# Mutations in a nanobody designed against a TIGR02449 family protein

The target is a TIGR02449 family protein from Cyanobacteriota.

Target sequence: MSEISELTSLEQATLQELAETIAELEQYRERLENDTLLMAQRAKISKSQALASLKPQLDRIDAQLEALRQQHVTLVEGQ

Starting nanobody, numbered sequentially along the chain: EVQLVESGGGLVQAGGSLRLSCVASGIDIDGNLLAWYRQPPGNERDWVATILEKSTLYADSVKGRFTVSRDNAKNTLYLQMNSLEPEDTATYYCWDLLTGIWGQGTLVTVSS

Here is the predicted structure of the unmutated complex.
Amino acid sequence: MSEISELTSLEQATLQELAETIAELEQYRERLENDTLLMAQRAKISKSQALASLKPQLDRIDAQLEALRQQHVTLVEGQ
Amino acid sequence: EVQLVESGGGLVQAGGSLRLSCVASGIDIDGNLLAWYRQPPGNERDWVATILEKSTLYADSVKGRFTVSRDNAKNTLYLQMNSLEPEDTATYYCWDLLTGIWGQGTLVTVSS
Repeated sequence: MSEISELTSLEQATLQELAETIAELEQYRERLENDTLLMAQRAKISKSQALASLKPQLDRIDAQLEALRQQHVTLVEGQ
Repeated sequence: EVQLVESGGGLVQAGGSLRLSCVASGIDIDGNLLAWYRQPPGNERDWVATILEKSTLYADSVKGRFTVSRDNAKNTLYLQMNSLEPEDTATYYCWDLLTGIWGQGTLVTVSS
């Protein structure tokens, strides 16, 4: 009982750390997109071209999100 | 031009400590995602830690022993490594998400 309770508490702390990091990275992704679109509007360049230029950065963020989400799924399912 | 320059590596006894620095130029690290990776001799590069504005994450193998931090005024990322083990021997790299740029690396050798 106490061993199971201690493990659950550790797992929830790790889950919270993952959830907070995922949320922060999602907000970072949204901010980066929005700032890029605003910059494109102000520079009078195509929004679709600006987003295309951002693709390498978005791909890197999305790879990190996928890894973190997979870690989160793994930890939840291992319960 | 964007550059990341690591320093602070060296030879240390097991159980010892080192602090690595990664100085960024050409970009402002404030608000960016930064990470530490390491490449043990003859192996692939392994993730060590990631820092965002509010969140930090660590690989299980270093959790509780390593601490990442940044000093935005100095545009510098730090890795404090405590309780070092021979398995921590590697070249340590910093990485910037926004640019995809790696530093040149700094070698850490932990002797038993």

All structures and binding outcomes described here are computed predictions, and none comes from an experiment.

1. The binder mutations are Glu53 to Thr, Lys54 to Arg and Leu57 to Ala in CDR2, and Gly100 to Asp in CDR3. Originally, Glu53 and Lys54 make backbone hydrogen bonds to target Glu24, Leu57 lies against target Glu17, Leu18 and Thr21, and Gly100 grazes target Arg60. Predicted affinity increases, and this variant becomes the baseline. Arg54 adds a hydrogen bond to target Gln27, Ala57 retains only target Thr21, and Asp100 forms a salt bridge with target Arg60. Thr53 removes an acid from beside target Glu24. Better charge matching may explain the gain, although no mutation is isolated.

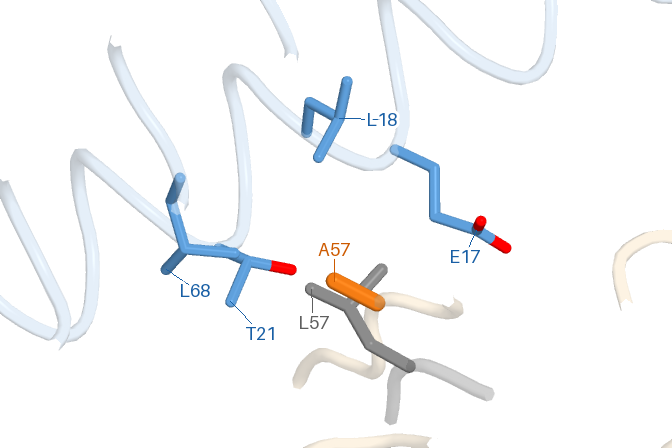
Binder Leu57 to Ala near target Glu17, Leu18, Thr21 and Leu68, with the old side chain gray, the new one orange and target residues blue. In every panel, a dashed line is a polar contact in that particular model; the text counts only contacts that most of the models share.

2. Binder Tyr58, whose backbone hydrogen-bonds to target Gln71, is mutated to Ile. It would seem that this leaves predicted affinity about where it was, and Tyr58 stays. Ile58 keeps the bond, which presumably needs no particular side chain.

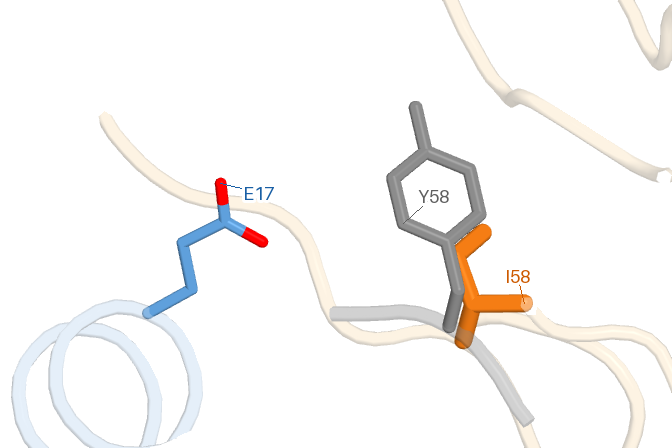
Binder Tyr58 to Ile, with target Glu17.

3. In CDR1, binder Leu33, now resting against target Tyr28, is mutated to Pro. In a word, the prediction is better, and Pro33 joins the baseline. Proline keeps the contact, while binder Leu97 gains one with target Gln64. The compact ring may steady the loop while still offering a nonpolar surface to the tyrosine.

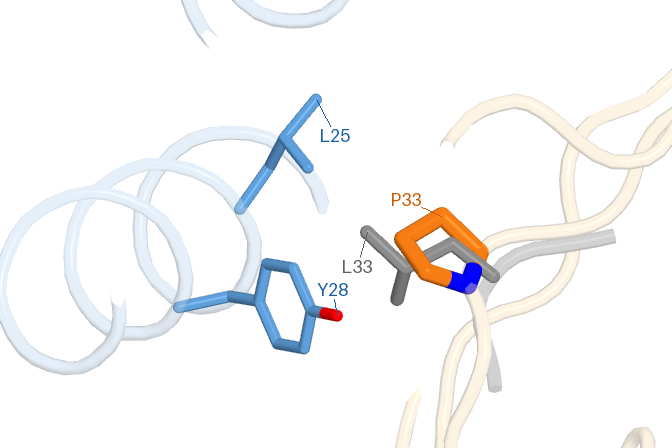
Binder Leu33 to Pro, with target Leu25 and Tyr28.

4. Binder Asp100, which lies against target Arg60, is mutated to Glu. In the model, this renders the binder far less sticky, and Asp100 is retained. Glu100 forms a salt bridge with that arginine, but binder Leu97 loses its packing on it and binder Leu98 its packing on target Gln57. The longer acid may pair at the expense of the neighbouring CDR3 fit.

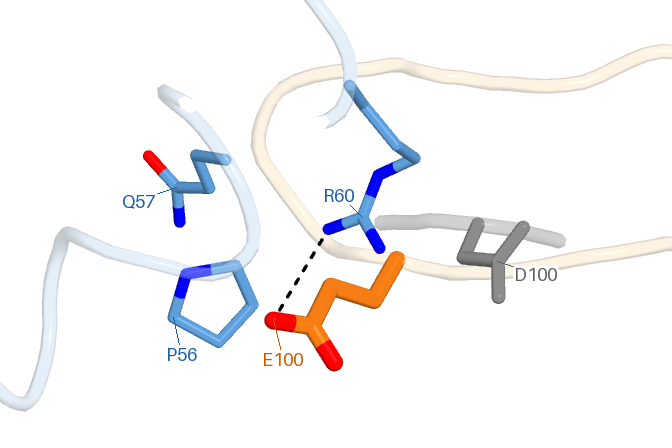
Binder Asp100 to Glu, with target Pro56, Gln57 and Arg60.

5. This binder variant combines Pro33 to Ser with Leu98 to Lys. Both original residues touch target Tyr28, and Leu98 also meets target Gln57 and hydrogen-bonds through its backbone to target Arg60. Predicted affinity decreases relative to the baseline, which stands. The binder adopts another pose, with Ser33 only brushing target Thr21 and Lys98 only brushing target Glu24. Losing nonpolar cover for the tyrosine is a plausible cause.

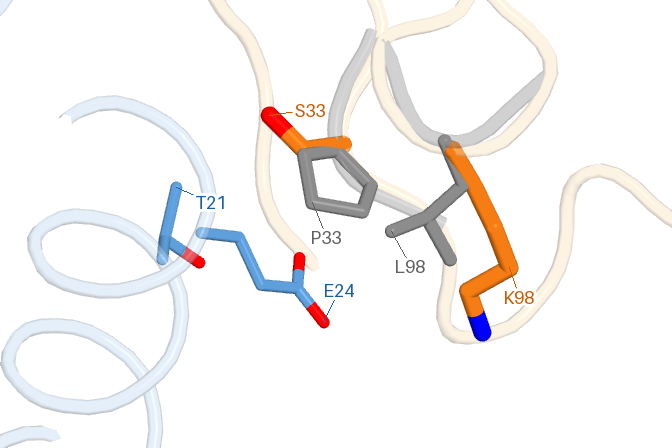
Binder Leu98 to Lys and Pro33 to Ser near target Thr21 and Glu24, with the old binder superposed on the new pose.

6. The binder receives Gly31 to Phe, Thr53 to Asn, Leu97 to Glu and Asp100 to Tyr. Beforehand, Gly31 grazes target Tyr28, Thr53 bonds to target Glu24, Leu97 packs against target Arg60, Ile61 and Gln64, and Asp100 touches that arginine. Affinity appears much lower in the prediction, and the variant is discarded. No reliable pose emerges. Placing a charge against target Ile61 could be costly, but the mutations cannot be separated.

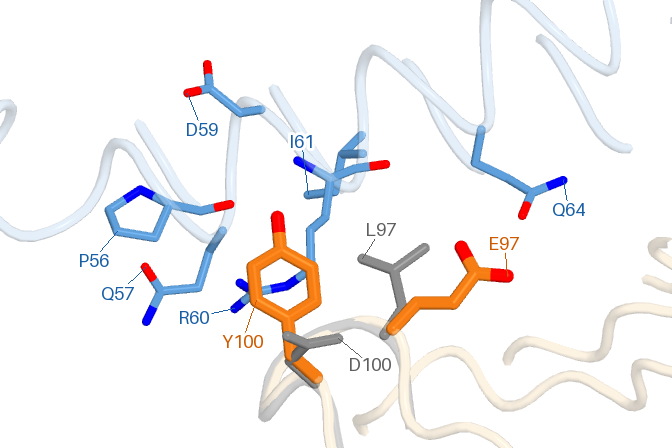
Binder Leu97 to Glu and Asp100 to Tyr, overlaid on the earlier pose near target Gln57, Arg60, Ile61 and Gln64.

7. Binder Pro33 reverts to Leu and Arg54 to Lys. The proline contacts target Tyr28, and the arginine target Glu24 and Gln27. The predicted result is, in short, worse, so neither reversion is kept. Leu33 settles on target Leu25, Lys54 lacks the Gln27 bond, and binder Leu97 loses target Gln64. This agrees with the earlier preference for proline and leaves the arginine's contribution uncertain.

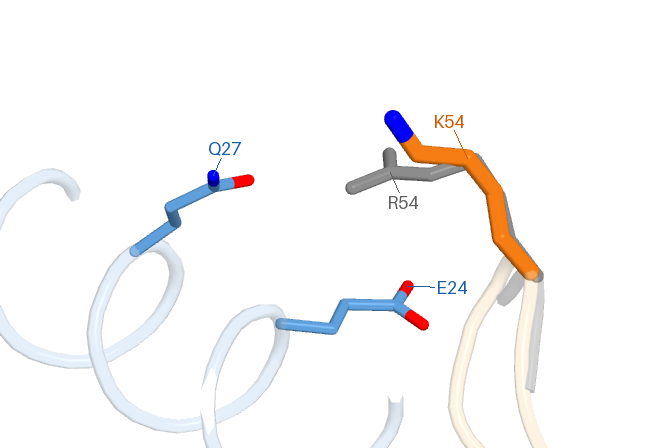
Binder Arg54 to Lys, with target Glu24 and Gln27.

8. Binder Leu52, packed against Thr21, Glu24 and Leu25 on a target helix, is mutated to Ile. The modelled binder becomes far less sticky, and Leu52 remains. Ile52 touches the same residues, but binder Arg54 loses its bond to target Gln27 and binder Ser55 its bond to target Thr21, while other contacts form nearby. Branching close to the backbone may distort CDR2, though the contacts hardly explain so large a drop.

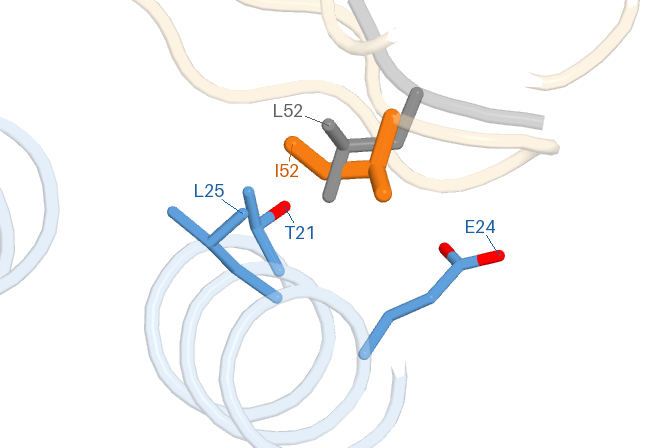
Binder Leu52 to Ile, with target Thr21, Glu24 and Leu25.

9. Binder Leu52 to Glu is paired with Tyr58 to Leu. The leucine occupies the same helical patch, while the tyrosine touches target Glu17 and bonds to target Gln71. Predicted affinity falls sharply, leaving the baseline unchanged. The variant cannot be placed with confidence. Since position 58 tolerated Ile, suspicion falls on Glu52, which would put an acid beside target Glu24 and Leu25.

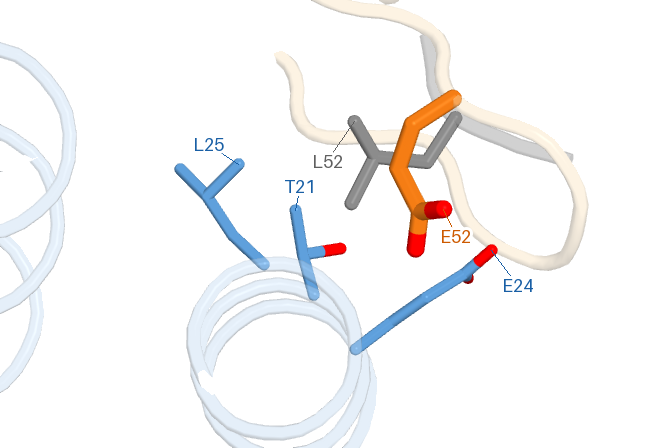
Binder Leu52 to Glu, overlaid on the earlier pose with target Thr21, Glu24 and Leu25.

10. The binder mutations are Pro33 to Trp, at the contact with target Tyr28, and Arg54 to Glu, at the contacts with target Glu24 and Gln27. Together they seem to leave predicted affinity much lower, and both are dropped. No dependable pose is found. Crowding by the indole and repulsion between the glutamates are both plausible.

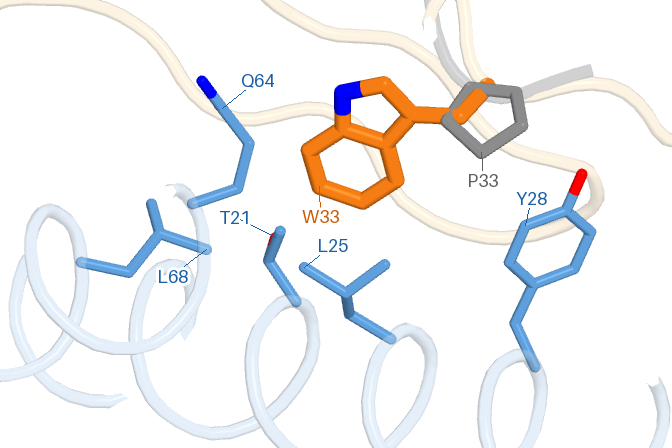
Binder Pro33 to Trp, with target Thr21, Leu25, Tyr28, Gln64 and Leu68.

11. Binder Ser55 is mutated to Val and Leu98 to Gly. The serine hydrogen-bonds to target Thr21 and Glu24, while the leucine packs on target Tyr28 and Gln57 and bonds through its backbone to target Arg60. Summed up, the prediction is far better, and this becomes the baseline. Val55 trades hydrogen bonds for packing on the same residues, and the Gly98 backbone bonds to target Tyr28. Binder Trp47 gains target Gln64 and Ala67, and binder Ala57 gains target Leu68, although binder Arg54 loses target Gln27. The pair may let the nanobody settle more closely on the helices, but neither mutation can be credited alone.

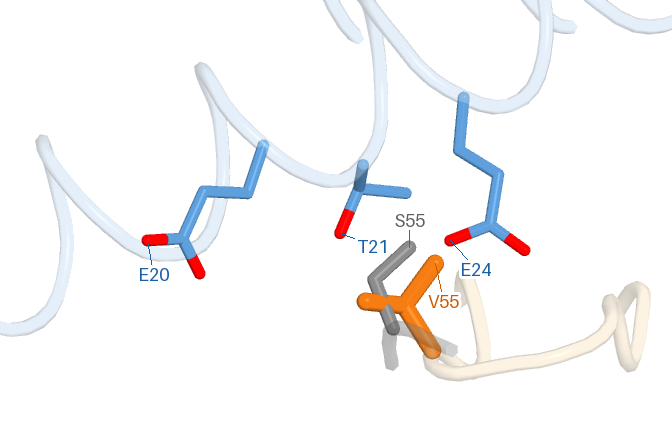
Binder Ser55 to Val, with target Glu20, Thr21 and Glu24.

12. The binder takes Pro33 to Lys, Leu52 to Ser, Thr56 to Ala and Ala57 to Leu. The original residues respectively meet target Tyr28, meet Glu24 and Leu25, graze Thr21, and touch Leu68. The computed binder is far less sticky, and the baseline holds. Its pose is unresolved. Polar replacements at positions 33 and 52 may strip away useful nonpolar packing.

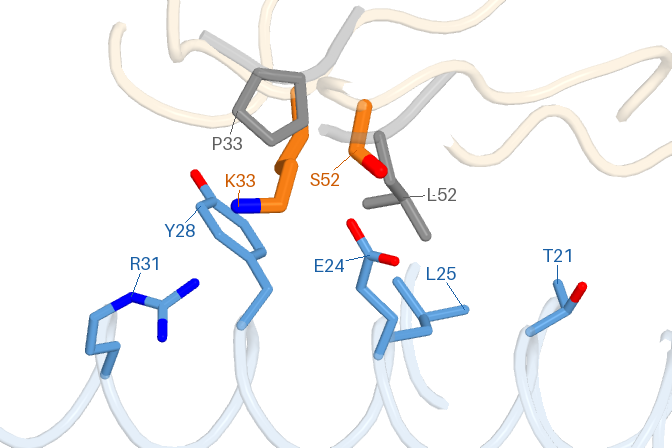
Binder Pro33 to Lys and Leu52 to Ser, overlaid on the earlier pose near target Glu24, Leu25 and Tyr28.

13. This binder variant carries Thr50 to Ile, Thr53 to Arg, Ala57 to Ser and Asp100 to Ser. In the baseline, the threonines bond to target Gln64 and Glu24 respectively, Ala57 touches target Leu68, and Asp100 pairs with target Arg60. Predicted affinity decreases greatly, and nothing is carried forward. No pose is trustworthy. Ile50 cannot supply a side-chain hydrogen bond, nor Ser100 a salt bridge, and either loss could contribute.

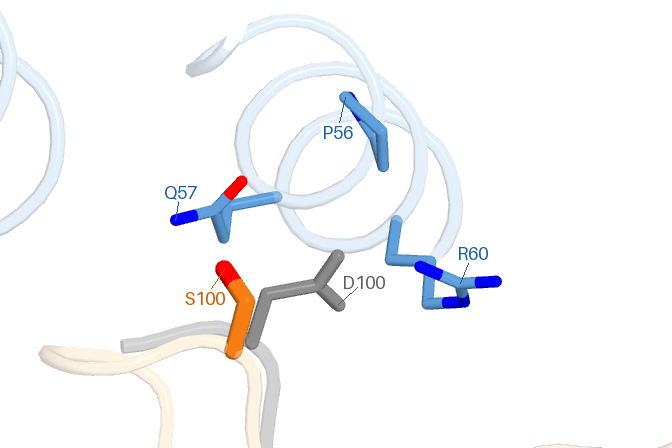
Binder Asp100 to Ser, overlaid on the earlier pose with target Pro56, Gln57 and Arg60.

14. Binder Ala57, which sits against target Leu68, is mutated to Val. This appears to lower predicted affinity, so alanine stays. Val57 keeps that contact and adds target Thr21. The extra bulk may hold the surfaces apart, which would fit the gain when Leu57 gave way to Ala among other mutations.

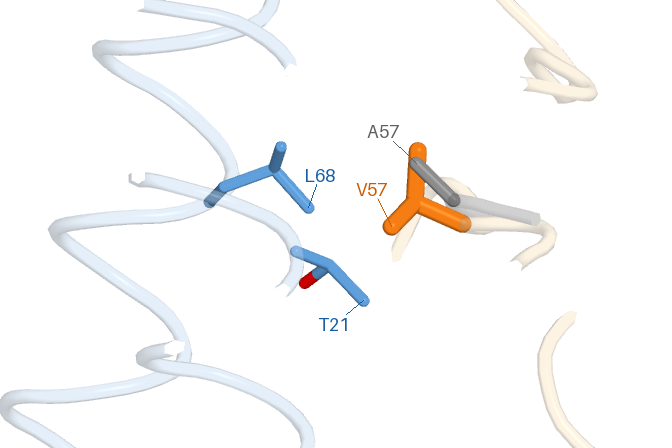
Binder Ala57 to Val, with target Thr21 and Leu68.

15. The binder mutations are Pro33 to Asp, Leu52 to Ser, Arg54 to Asp and Tyr58 to Glu. The first two positions cover target Tyr28, Glu24 and Leu25, and the others make backbone bonds to target Glu24 and Gln71. The predicted verdict is far worse, and the variant is set aside. It yields no convincing pose. Added acids near an acidic helix, together with lost packing, are a likely cause.

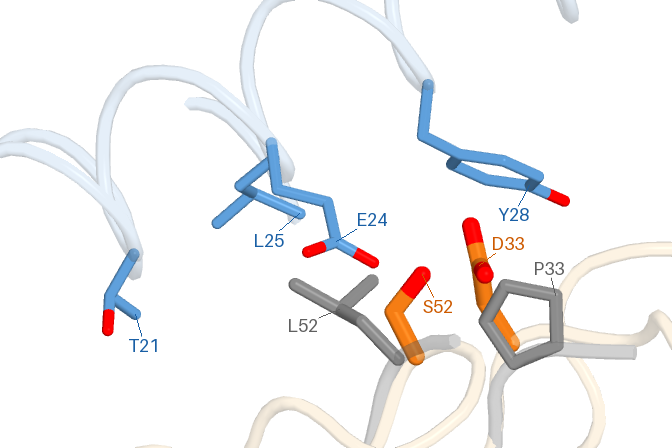
Binder Leu52 to Ser and Pro33 to Asp, overlaid on the earlier pose with target Thr21, Glu24, Leu25 and Tyr28.

16. The binder receives Pro33 to Met, Leu52 to Lys, Thr53 to Trp and Ala59 to Met. The first three originally engage the target stretch from Glu24 to Tyr28, while Ala59 brushes target Gln71. These mutations render the binder far less sticky in the model and are not kept. In an altered pose, Met33 meets target Thr21, Glu24 and Leu25, Lys52 forms a salt bridge with target Glu24, and Trp53 lies on target Glu17 and Glu20. Met59 has no stable partner. The new contacts apparently cannot replace the former fit.

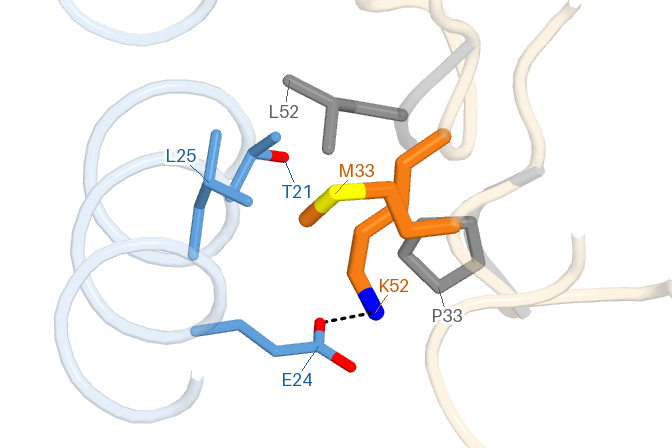
Binder Leu52 to Lys and Pro33 to Met near target Thr21, Glu24 and Leu25, with the old binder superposed on the new pose.

17. This binder variant combines Pro33 to Val, Thr53 to His, Ala57 to Thr and Asp100 to Val, at positions that contact target Tyr28, Glu24, Leu68 and Arg60 respectively. Predicted affinity falls far below the baseline, which is retained. The binder's placement is uncertain. Thr57 resembles the disfavoured valine in shape and Val100 cannot pair with arginine, but the cause is not isolated.

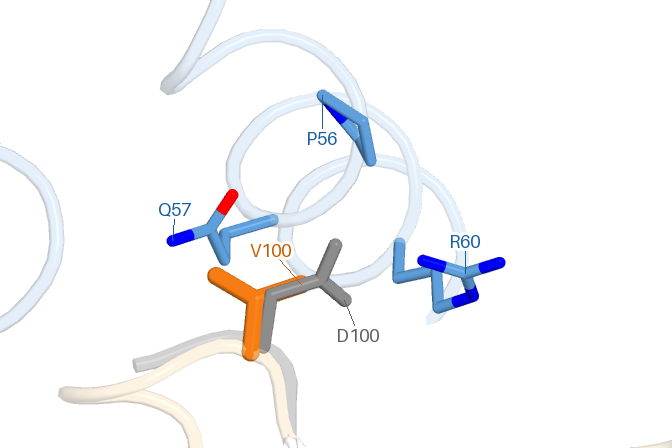
Binder Asp100 to Val, overlaid on the earlier pose with target Pro56, Gln57 and Arg60.

18. In CDR3, binder Trp95 is mutated to Asn and Gly98 to Leu. The tryptophan lies against target Gln57 and Arg60, and the glycine backbone bonds to target Tyr28. Predicted affinity would seem lower, and the baseline stands. Asn95 scarcely reaches the arginine, and the Leu98 backbone bonds to target Gln57 instead. The loss of broad aromatic packing, the changed backbone bond, or both may be responsible.

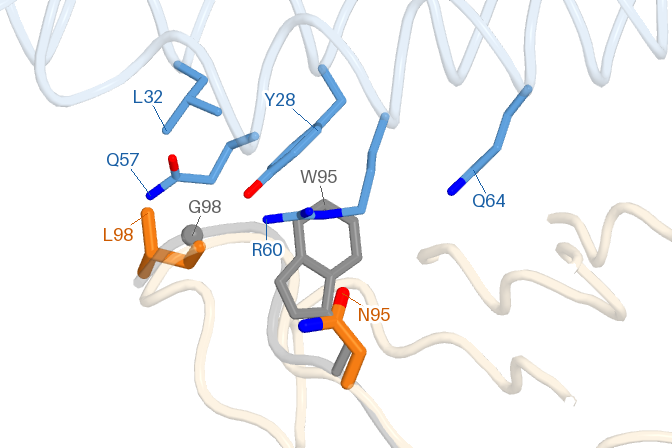
Binder Gly98 to Leu and Trp95 to Asn, with target Tyr28, Leu32, Gln57, Arg60 and Gln64.

The best design overall is variant 11, which carries Pro33, Thr53, Arg54, Val55, Ala57, Gly98 and Asp100. It is predicted to bind far better than the starting nanobody, with a confidently modelled interface.

Final sequence: EVQLVESGGGLVQAGGSLRLSCVASGIDIDGNPLAWYRQPPGNERDWVATILTRVTAYADSVKGRFTVSRDNAKNTLYLQMNSLEPEDTATYYCWDLGTDIWGQGTLVTVSS

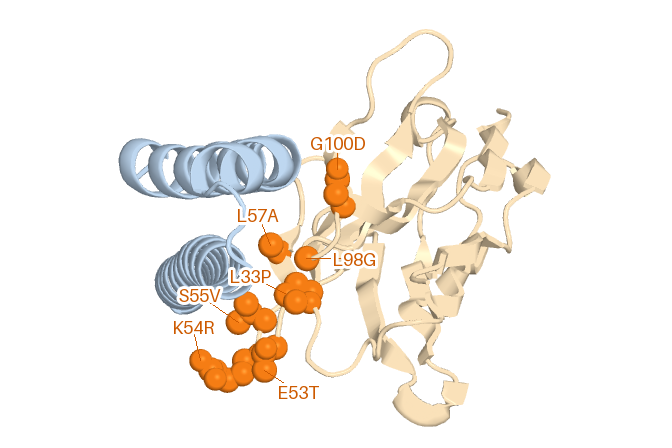
The final complex, with the target pale blue, the binder pale orange and the side chains that differ from the start as orange spheres.

The predictions favour a binder that fits closely across two helical stretches of this target. Against target Thr21, Glu24, Leu25 and Tyr28, they favour modest nonpolar side chains: binder Pro33, Val55 and Leu52, where even isoleucine is a poor substitute. Binder Thr53, Arg54 and Gly98 supply backbone hydrogen bonds, and Leu97 bridges target Tyr28 and Ile61.

On the other stretch, target Gln57 and Arg60 are met by the aromatic binder Trp95 and the short acid Asp100. Target Gln64 takes hydrogen bonds from binder Tyr37 and Thr50, while target Leu68 is covered by binder Trp47 and a small residue at position 57. Binder position 58 reaches target Gln71 through its backbone and accepts Tyr or Ile.

The predictions disfavour a longer acid at binder position 100 and added bulk at position 57. Less certainly, since these mutations come in groups, they also disfavour acids near target Glu24 and polar or large residues at binder positions 33 and 52. An added contact or salt bridge does not by itself improve predicted binding, and the surrounding fit appears to matter more.